Replacements on a nanobody against a bacterial GNAT-domain protein

The target is an acetyltransferase (GNAT) domain-containing protein from bacteria, with residues numbered in order along the chain: MIEYRKIDVREKQELTELMNIIIAGLENKDFFLPFTAEEIDAMFDENNAVTYGAYNDGKLVATSQLYLGDEFVDEIKVALGIENVKAAEFGGVMVLKECRNKGIMKHFSSILVEEARKRGYDYIVACAHSENIPSNSAIMAIGAKLMKTGDLIGHCNRNMYLFNLKNAQKD
The binder is a nanobody, numbered the same way, and it is the first reference: QVQLVESGGGLVQPGGSLRLSCAASRSDFKDYIVGWYRQAPGKERESVASHNKFGRINYADSVKGRFTISRDNAKNTVYLQMNSLKPEDTAVYYCTTFDSKEKRYSWGQGTQVTVSS

The two are predicted to dock like this:
């Protein structure tokens, strides 16, 4: 049975190990750039991110983040011409290969959309490497619209998506 | 507003090396994403390399293994070491920063790199 909850800061090692397993299994390493230790610390700063985990029999098998603005989301906002709009970012979803196709990504998107609504956000942004089919499919499945493909500093060939929280119930 | 000044461009033969430098005017340089773009004649500007404030580095596929970005926050400077240069690397190279607090890019004026016999 898969349980979903916010990740406790004492679980940083488990999150780091999950990340390492995911990266080791990637066919294209450009699909997921490893987080630094400082970036992982920022995931547990409540001013920067809301980080959820999925647990199978108490083992962390997946994670996702909602980034709340500032340095994690602001380049995407500028690229989309919405720099003055309250937007959060749907963070990179990490799911163990054996746990894929169990509705985990859909469940995370539901949780994080509700977190964004409760916090008064107007939009969620997301991005993925244009050739990362699973990530792009998941982002579109939550109802996000492809707005732009291009380069950011540090991120080549990114599809950039926008999800309108005020109109999300239509469709 | 950050002022950025590139240097180190020039003419070099294929297989040669150049080191680009970019000096920034502000002491909060350490808080920026910094990077390099290039623009060849008649082409759109493209990302080359980046270095975020936490030390995460990324490269365009076309330069991986040949170019190295580094930054020195004490000197407010970012570098691009370019090895094994090819004619396809001929471009104006721009230093860039992104300031998340101001939601603003800053760009240098560019330095020409020409790889030719």
């Amino acid at each position: 049975m898969i349980e979903y909850r916010k990740i406790d800061v004492r679980e940083k090692q488990e999150l780091t190990e999950l990340m390492n397993i995911i990266i080791a299994g990637l066919e294209n390493k450009d699909f997921f750039l490893p987080f630094t230790a400082e970036e992982i610390d920022a995931m547990f700063d409540e001013n920067n991110a809301v980080t959820y985990g999925a647990y199978n029999d108490g083992k962390l098998v997946a994670t996702s983040q909602l980034y709340l603005g500032d340095e994690f989301v602001d380049e995407i906002k500028v690229a989309l011409g919405i720099e003055n709009v309250k937007a959060a970012e749907f963070g990179g979803v990490m799911v163990l290969k054996e746990c894929r196709n169990k509705g985990i990504m859909k469940h995370f998107s539901s949780i994080l959309v509700e977190e964004a609504r409760k916090r008064g956000y107007d939009y969620i942004v997301a991005c993925a490497h244009s050739e990362n089919i699973p990530s792009n499919s998941a982002i579109m499945a939550i109802g996000a619209k492809l707005m732009k493909t291009g380069d950011l500093i540090g991120h080549c060939n990114r599809n950039m998506y926008l999800f309108n929280l005020k109109n999300a119930q239509k469709d | 507003q950050v002022q950025l000044v590139e240097s180190g461009g020039g003419l070099v033969q294929p297989g040669g090396s150049l080191r680009l430098s970019c000096a920034a005017s502000r002491s909060d340089f350490k808080d920026y994403i910094v990077g390099w773009y290039r623009q060849a004649p008649g082409k759109e500007r493209e990302s080359v390399a980046s270095h975020n404030k936490f030390g995460r580095i990324n490269y365009a596929d076309s330069v991986k293994g040949r170019f190295t970005i580094s930054r020195d926050n004490a000197k407010n400077t970012v570098y691009l070491q370019m090895n094994s240069l090819k004619p396809e690397d001929t471009a104006v190279y721009y230093c860039t920063t992104f300031d998340s607090k101001e939601k603003r890019y800053s760009w240098g004026q560019g330095t020409q790199v020409t790889v030719s016999s």
Every structure and binding outcome below is a computed estimate drawn from predicted interfaces; none has been measured.

1. Q: Assume phenylalanine 98 to tyrosine were introduced in CDR3 of the binder. Is binding to the target predicted to drop?
A: Yes, it is predicted to drop by a large margin, so the reference stays as it is. In the reference, Phe98 lies against the target's Asp74, Glu75 and Val78. With Tyr98 the model no longer settles on a trustworthy placement, so the new contacts cannot be compared. The two side chains differ only by a hydroxyl, so perhaps this partly greasy spot has no good place for the extra polar group.

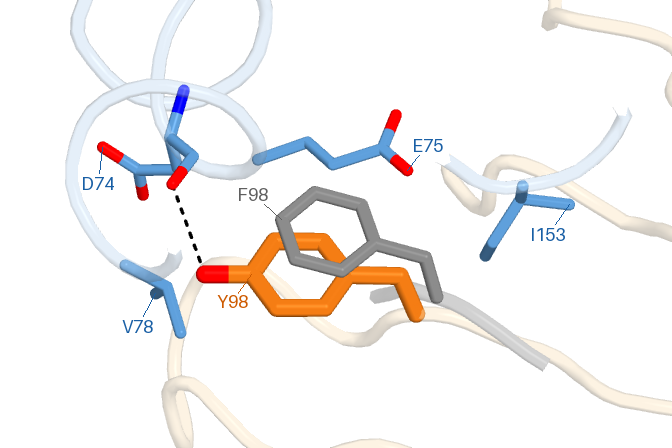
Close-up of phenylalanine 98 to tyrosine, with the old side chain gray, the new one orange and the target's Asp74, Glu75, Val78 and Ile153 blue. Dashes in these pictures mark polar contacts in a single prediction; the description keeps to bonds found in a majority of the models.

2. Q: What's the binding verdict on lysine 53 to arginine, in CDR2?
A: Favorable: stronger binding is predicted, and Arg53 joins the reference. The contacts do not explain why. Lys53 packs against the target's Glu71 and forms a salt bridge with it, whereas Arg53 is modelled making only slight contact there. Elsewhere, the binder's Tyr37 gains a side-chain hydrogen bond to the backbone of the target's Leu152. The positive charge is kept, which suits an acidic neighbor, but that alone would not account for a gain.

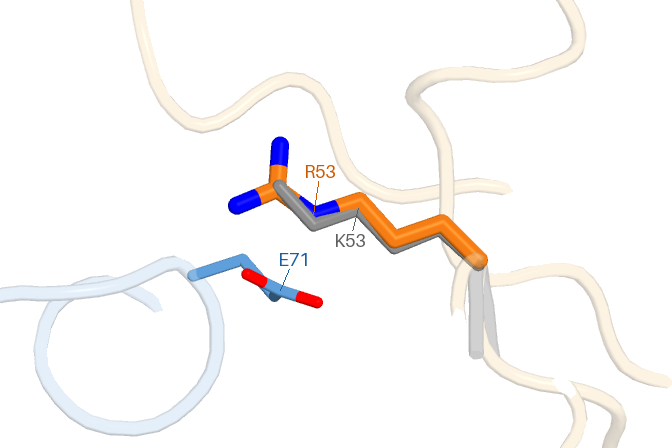
Close-up of lysine 53 to arginine, with the target's Glu71.

3. Q: Is phenylalanine 54 to tyrosine, also in CDR2, an upgrade?
A: No, it is more of a sidegrade: predicted binding is about level, and the reference keeps Phe54. Phe54 packs on the target's Thr36, Glu38 and Glu39; Tyr54 keeps the two glutamates but loses Thr36. Meanwhile the binder's Ile33 reaches the target's Glu71, and the side chains of Ser47 and Arg56 gain hydrogen bonds to the backbone of Leu152 and Pro34. Both residues offer a large aromatic ring, which probably explains why so little changes.

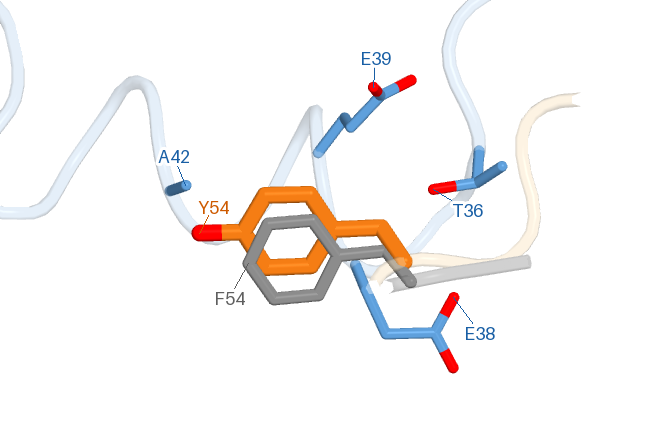
Close-up of phenylalanine 54 to tyrosine, with the target's Thr36, Glu38, Glu39 and Ala42.

4. Q: Please excuse the basic question, but what does isoleucine 33 to proline, in CDR1, do to affinity for the target?
A: It raises it, by a large predicted margin, and Pro33 joins Arg53 in the reference. Both Ile33 and Pro33 pack on the target's Ile153, so the direct contact hardly changes. Around it, Arg53 now packs on Glu71 and the backbone of Phe54 hydrogen-bonds to Thr36, while Tyr37 loses its contacts with Leu152 and Ile153 and Ser47 loses a backbone hydrogen bond to Asp151. This mixed exchange does not explain so large a gain. Proline is stiffer than isoleucine, so a steadier loop is one possibility.

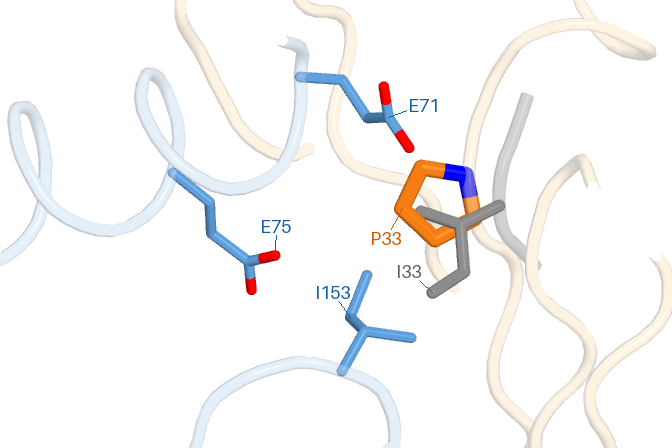
Close-up of isoleucine 33 to proline, with the target's Glu71, Glu75 and Ile153.

5. Q: Assume arginine 53 to lysine were introduced, restoring the original CDR2 residue beside the new Pro33. Is binding to the target predicted to drop?
A: No, it is predicted to stay about level, and the reference keeps Arg53. In this setting both side chains pack on the target's Glu71 and form a salt bridge with it. Both are long and positively charged, which likely makes them interchangeable here.

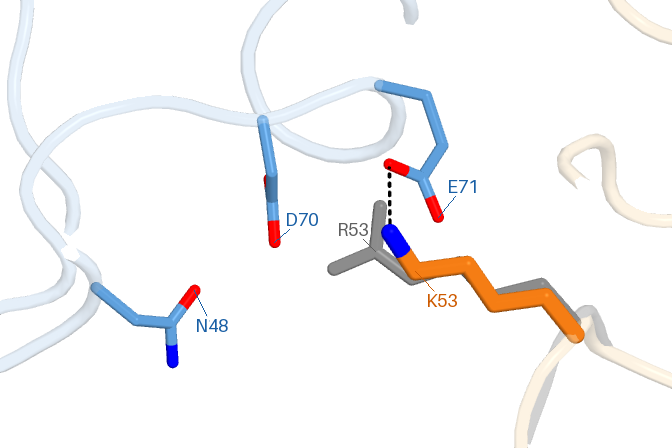
Close-up of arginine 53 to lysine, with the target's Asn48, Asp70 and Glu71.

6. Q: What's the binding verdict on glycine 55 to aspartate, in CDR2?
A: Unfavorable: weaker binding is predicted, and Gly55 stays. Neither residue does more than graze the target's Thr36. The side chain of Arg56 gains a hydrogen bond to the backbone of Pro34, but Ser100 loses its hydrogen bond to Asp74. A likely reason is charge: aspartate adds a negative group to a loop that faces target glutamates.

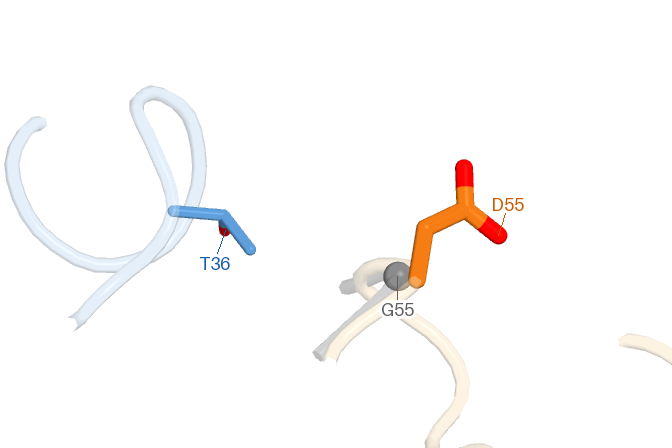
Close-up of glycine 55 to aspartate, with the target's Thr36.

7. Q: Is arginine 53 to asparagine an upgrade?
A: No, it is a downgrade: binding is predicted to be weaker, and Arg53 remains. The packing and salt bridge with the target's Glu71 shrink to a faint touch from Asn53. The binder's Lys64 does gain a salt bridge with Asp30, but its Asp61 now sits near that same residue, like charge to like. Ser100 also exchanges its hydrogen bond to Asp74 for packing. Asparagine is shorter and uncharged, so it probably cannot replace arginine's pull on Glu71.

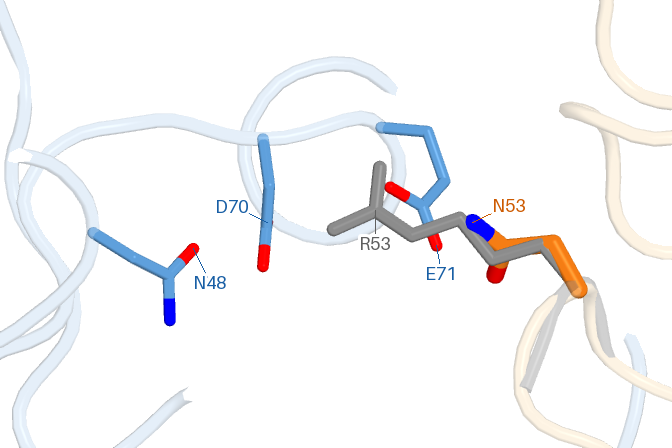
Close-up of arginine 53 to asparagine, with the target's Asn48, Asp70 and Glu71.

8. Q: Please excuse the basic question, but what does arginine 53 to glycine do to affinity for the target?
A: It reduces it, by a large predicted margin, so the reference is unchanged. Gly53 has no lasting contact with the target, so both the packing and the salt bridge with Glu71 disappear. The hydrogen bond from Ser100 to Asp74 goes too. Having no side chain at all, glycine likely leaves Glu71 without a partner.

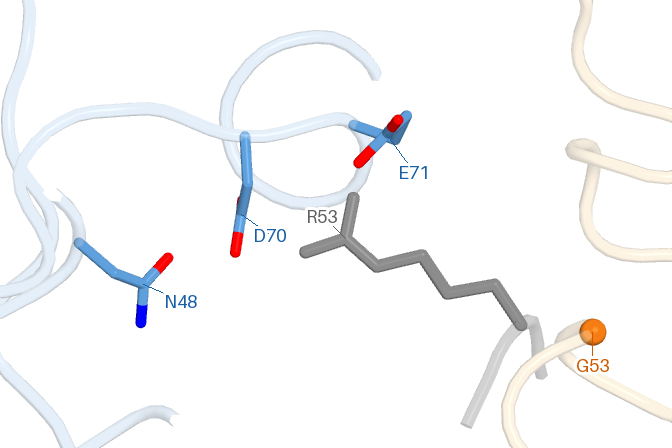
Close-up of arginine 53 to glycine, with the target's Asn48, Asp70 and Glu71.

9. Q: Assume asparagine 52 to glycine were introduced in CDR2. Is binding to the target predicted to drop?
A: Yes, it is predicted to drop, and Asn52 stays in the reference. Asn52 hydrogen-bonds to the target's Glu39, and Gly52 keeps no steady contact. Two neighbors lose ground as well: Pro33 no longer packs on Ile153, nor Arg56 on Phe35. The simplest reading is that removing a polar side chain leaves Glu39 with one partner fewer.

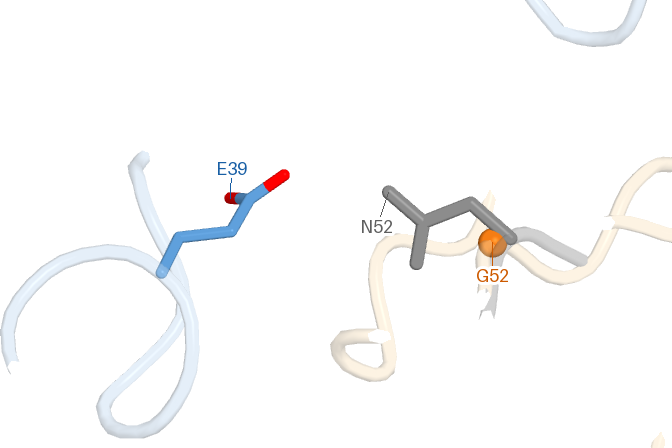
Close-up of asparagine 52 to glycine, with the target's Glu39.

10. Q: What's the binding verdict on tyrosine 105 to asparagine, in CDR3?
A: Unfavorable: much weaker binding is predicted, and Tyr105 stays. Tyr105 hydrogen-bonds to the target's Glu75 and packs on both Glu75 and Ile153. Asn105 only skims Glu75, Val78 and Ile153, and the hydrogen bond between Ser100 and Asp74 is lost. Asparagine is polar but small and has no ring, so it probably cannot fill the space tyrosine covers.

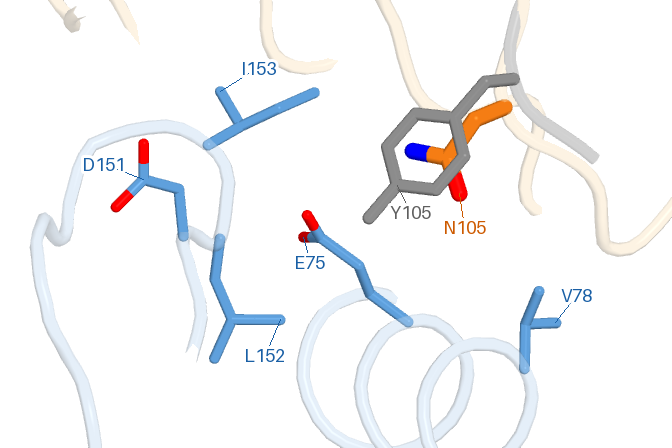
Close-up of tyrosine 105 to asparagine, with the target's Glu75, Val78, Asp151, Leu152 and Ile153.

11. Q: Is isoleucine 57 to glutamate, in CDR2, an upgrade?
A: No, it is a downgrade: weaker binding is predicted, and Ile57 stays. Ile57 has no steady contact with the target, and Glu57 merely brushes Leu33. The side chain of Ser50 gains a hydrogen bond to the backbone of Gly154, while Ser100 loses the one to Asp74. With so little direct contact, the cause is unclear; a new negative charge facing an acidic surface may contribute.

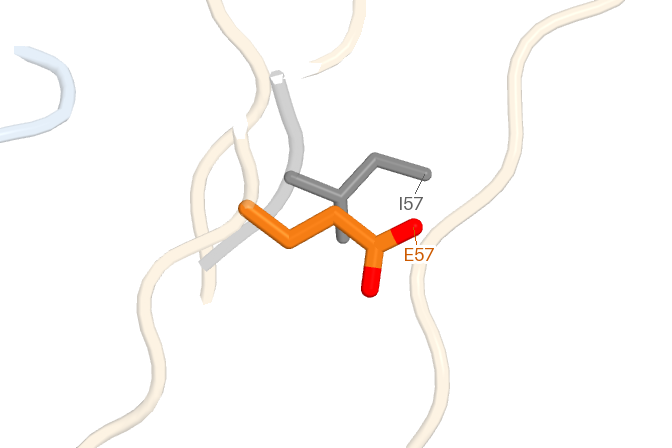
Close-up of isoleucine 57 to glutamate, where no target residue is close enough to be drawn.

12. Q: Please excuse the basic question, but what does tyrosine 105 to phenylalanine do to affinity for the target?
A: It reduces it, again by a large predicted margin, and the reference keeps Tyr105. Phe105 still packs on the target's Glu75 and Ile153, and adds Val78, but the hydrogen bond to Glu75 is gone. Tyr37 regains contacts with Asp151 and Leu152, while Phe54 and Ser100 lose hydrogen bonds to Thr36 and Asp74. Since the ring remains, the missing hydroxyl is the likely root of the loss.

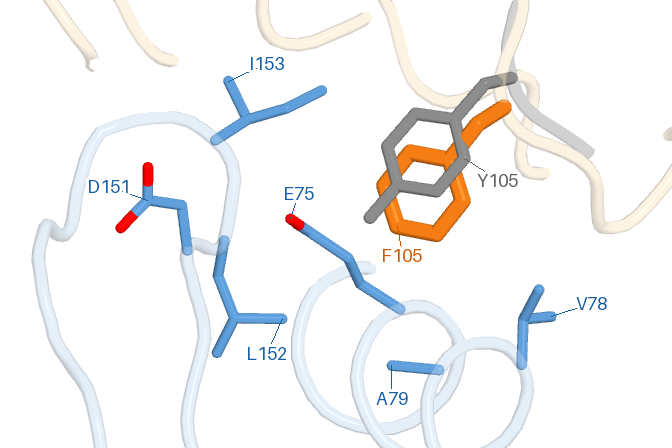
Close-up of tyrosine 105 to phenylalanine, with the target's Glu75, Val78, Ala79, Asp151, Leu152 and Ile153.

13. Q: Assume arginine 53 to histidine were introduced. Is binding to the target predicted to drop?
A: Yes, it is predicted to drop, and Arg53 stays. His53 still packs on the target's Glu71 but has no salt bridge with it. The hydrogen bonds from Phe54 to Thr36 and from Ser100 to Asp74 are lost too. Histidine is mostly uncharged at neutral pH, so it is probably a weaker match for a glutamate.

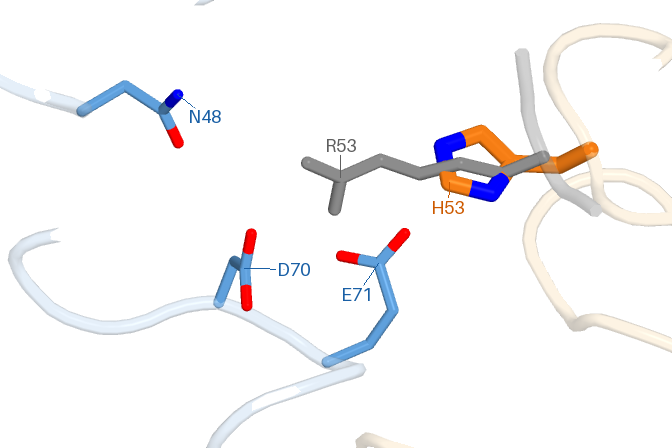
Close-up of arginine 53 to histidine, with the target's Asn48, Asp70 and Glu71.

14. Q: What's the binding verdict on arginine 53 to tyrosine?
A: Unfavorable: much weaker binding is predicted, and the reference is unchanged. Tyr53 packs on the target's Glu71 and Phe72 and hydrogen-bonds to Glu75, so its own contacts look generous. What it lacks is the salt bridge with Glu71, and Ser100 again loses Asp74. An aromatic ring apparently does not make up for the missing positive charge.

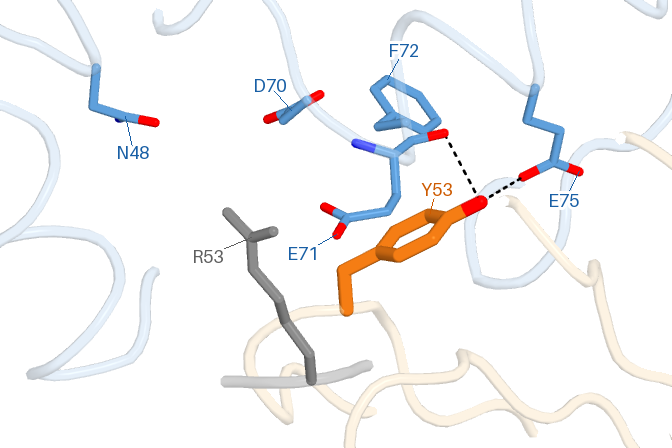
Close-up of arginine 53 to tyrosine, with the target's Asn48, Asp70, Glu71, Phe72 and Glu75.

15. Q: Is serine 100 to asparagine, in CDR3, an upgrade?
A: No, it is a downgrade: weaker binding is predicted, and Ser100 stays. Both residues pack on the target's Glu71 and hydrogen-bond to Asp74, and Asn100 even adds packing on Asp74. The contacts therefore do not account for the loss. Asparagine is bulkier than serine, so mild crowding is possible.

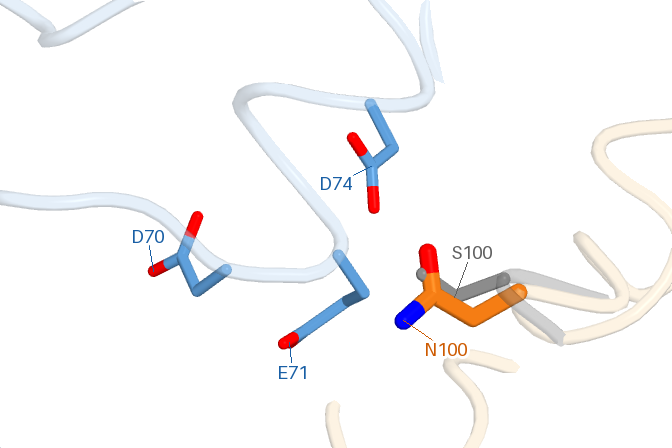
Close-up of serine 100 to asparagine, with the target's Asp70, Glu71 and Asp74.

16. Q: Please excuse the basic question, but what does serine 100 to leucine do to affinity for the target?
A: It reduces it, by a large predicted margin, and Ser100 stays once more. Leu100 still packs on the target's Glu71 but gives up the hydrogen bond to Asp74. A greasy side chain has nothing to offer these two acidic residues, which probably explains the loss.

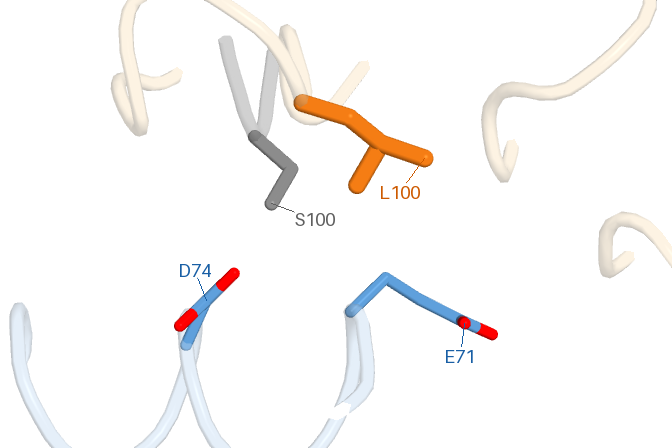
Close-up of serine 100 to leucine, with the target's Glu71 and Asp74.

17. Q: Assume serine 50 to arginine were introduced in CDR2. Is binding to the target predicted to drop?
A: Yes, it is predicted to drop by a large margin, and Ser50 stays. Ser50 only grazes the target's Ile153 and Gly154. Arg50 packs on both, forms a salt bridge with Glu75 and hydrogen-bonds to the backbone of Ile153. Yet the whole binder shifts: Pro33 moves from Ile153 to Glu71, and Ser100 and Lys103 lose their polar contacts with Asp74. The long side chain is probably too big for this spot, whatever its charge gains.

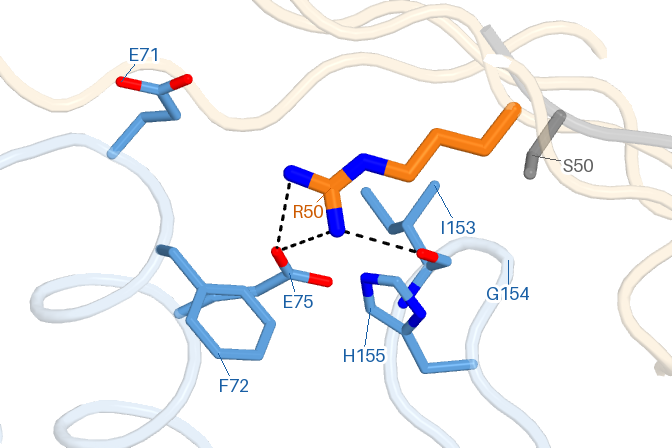
Close-up of serine 50 to arginine, with the target's Glu71, Phe72, Glu75, Ile153, Gly154 and His155.

The best design overall is the reference set in round 4, which carries lysine 53 to arginine and isoleucine 33 to proline. It is predicted to bind far better than the starting nanobody, though its modelled interface earns only moderate confidence: QVQLVESGGGLVQPGGSLRLSCAASRSDFKDYPVGWYRQAPGKERESVASHNRFGRINYADSVKGRFTISRDNAKNTVYLQMNSLKPEDTAVYYCTTFDSKEKRYSWGQGTQVTVSS

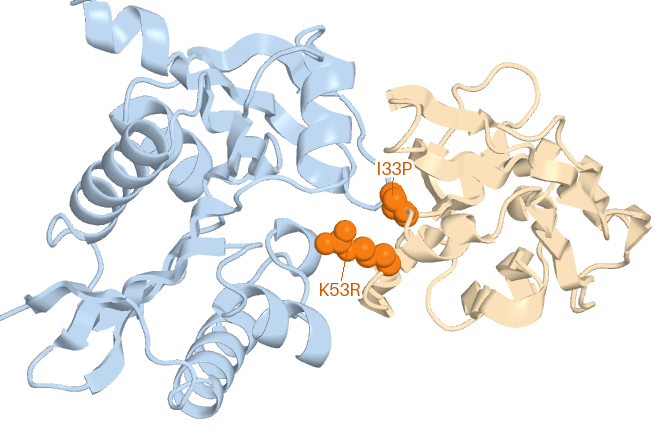
The whole final complex, with the target pale blue, the binder pale orange and the side chains that differ from the start shown as orange spheres.

What does this target want from a binder? The predictions favor matching its acidic surface with positive charge and well-placed polar groups, around a few aromatic anchors. Position 53 wants a long, positively charged side chain facing Glu71: arginine and lysine come out level beside Pro33, while asparagine, histidine, glycine and tyrosine all fall behind. Position 105 wants tyrosine, whose ring and hydroxyl both seem to matter, since neither phenylalanine nor asparagine holds up. Position 98 favors phenylalanine over tyrosine, and position 54 accepts either.

Asn52 earns its place opposite Glu39. Position 100 favors small, polar serine over asparagine or leucine; its hydrogen bond to Asp74 is probably useful but not sufficient, because asparagine keeps it and still loses ground. Position 33 favors proline over isoleucine, for reasons the contacts leave open. Arg56, Asn58 and Lys103 also touch the target in the final model, but no replacement tests them.

The predictions advise against a bulky arginine at position 50 and against acidic residues at positions 55 and 57. They also warn against counting contacts: Tyr53 and Arg50 both gain some, yet both are predicted to bind far worse.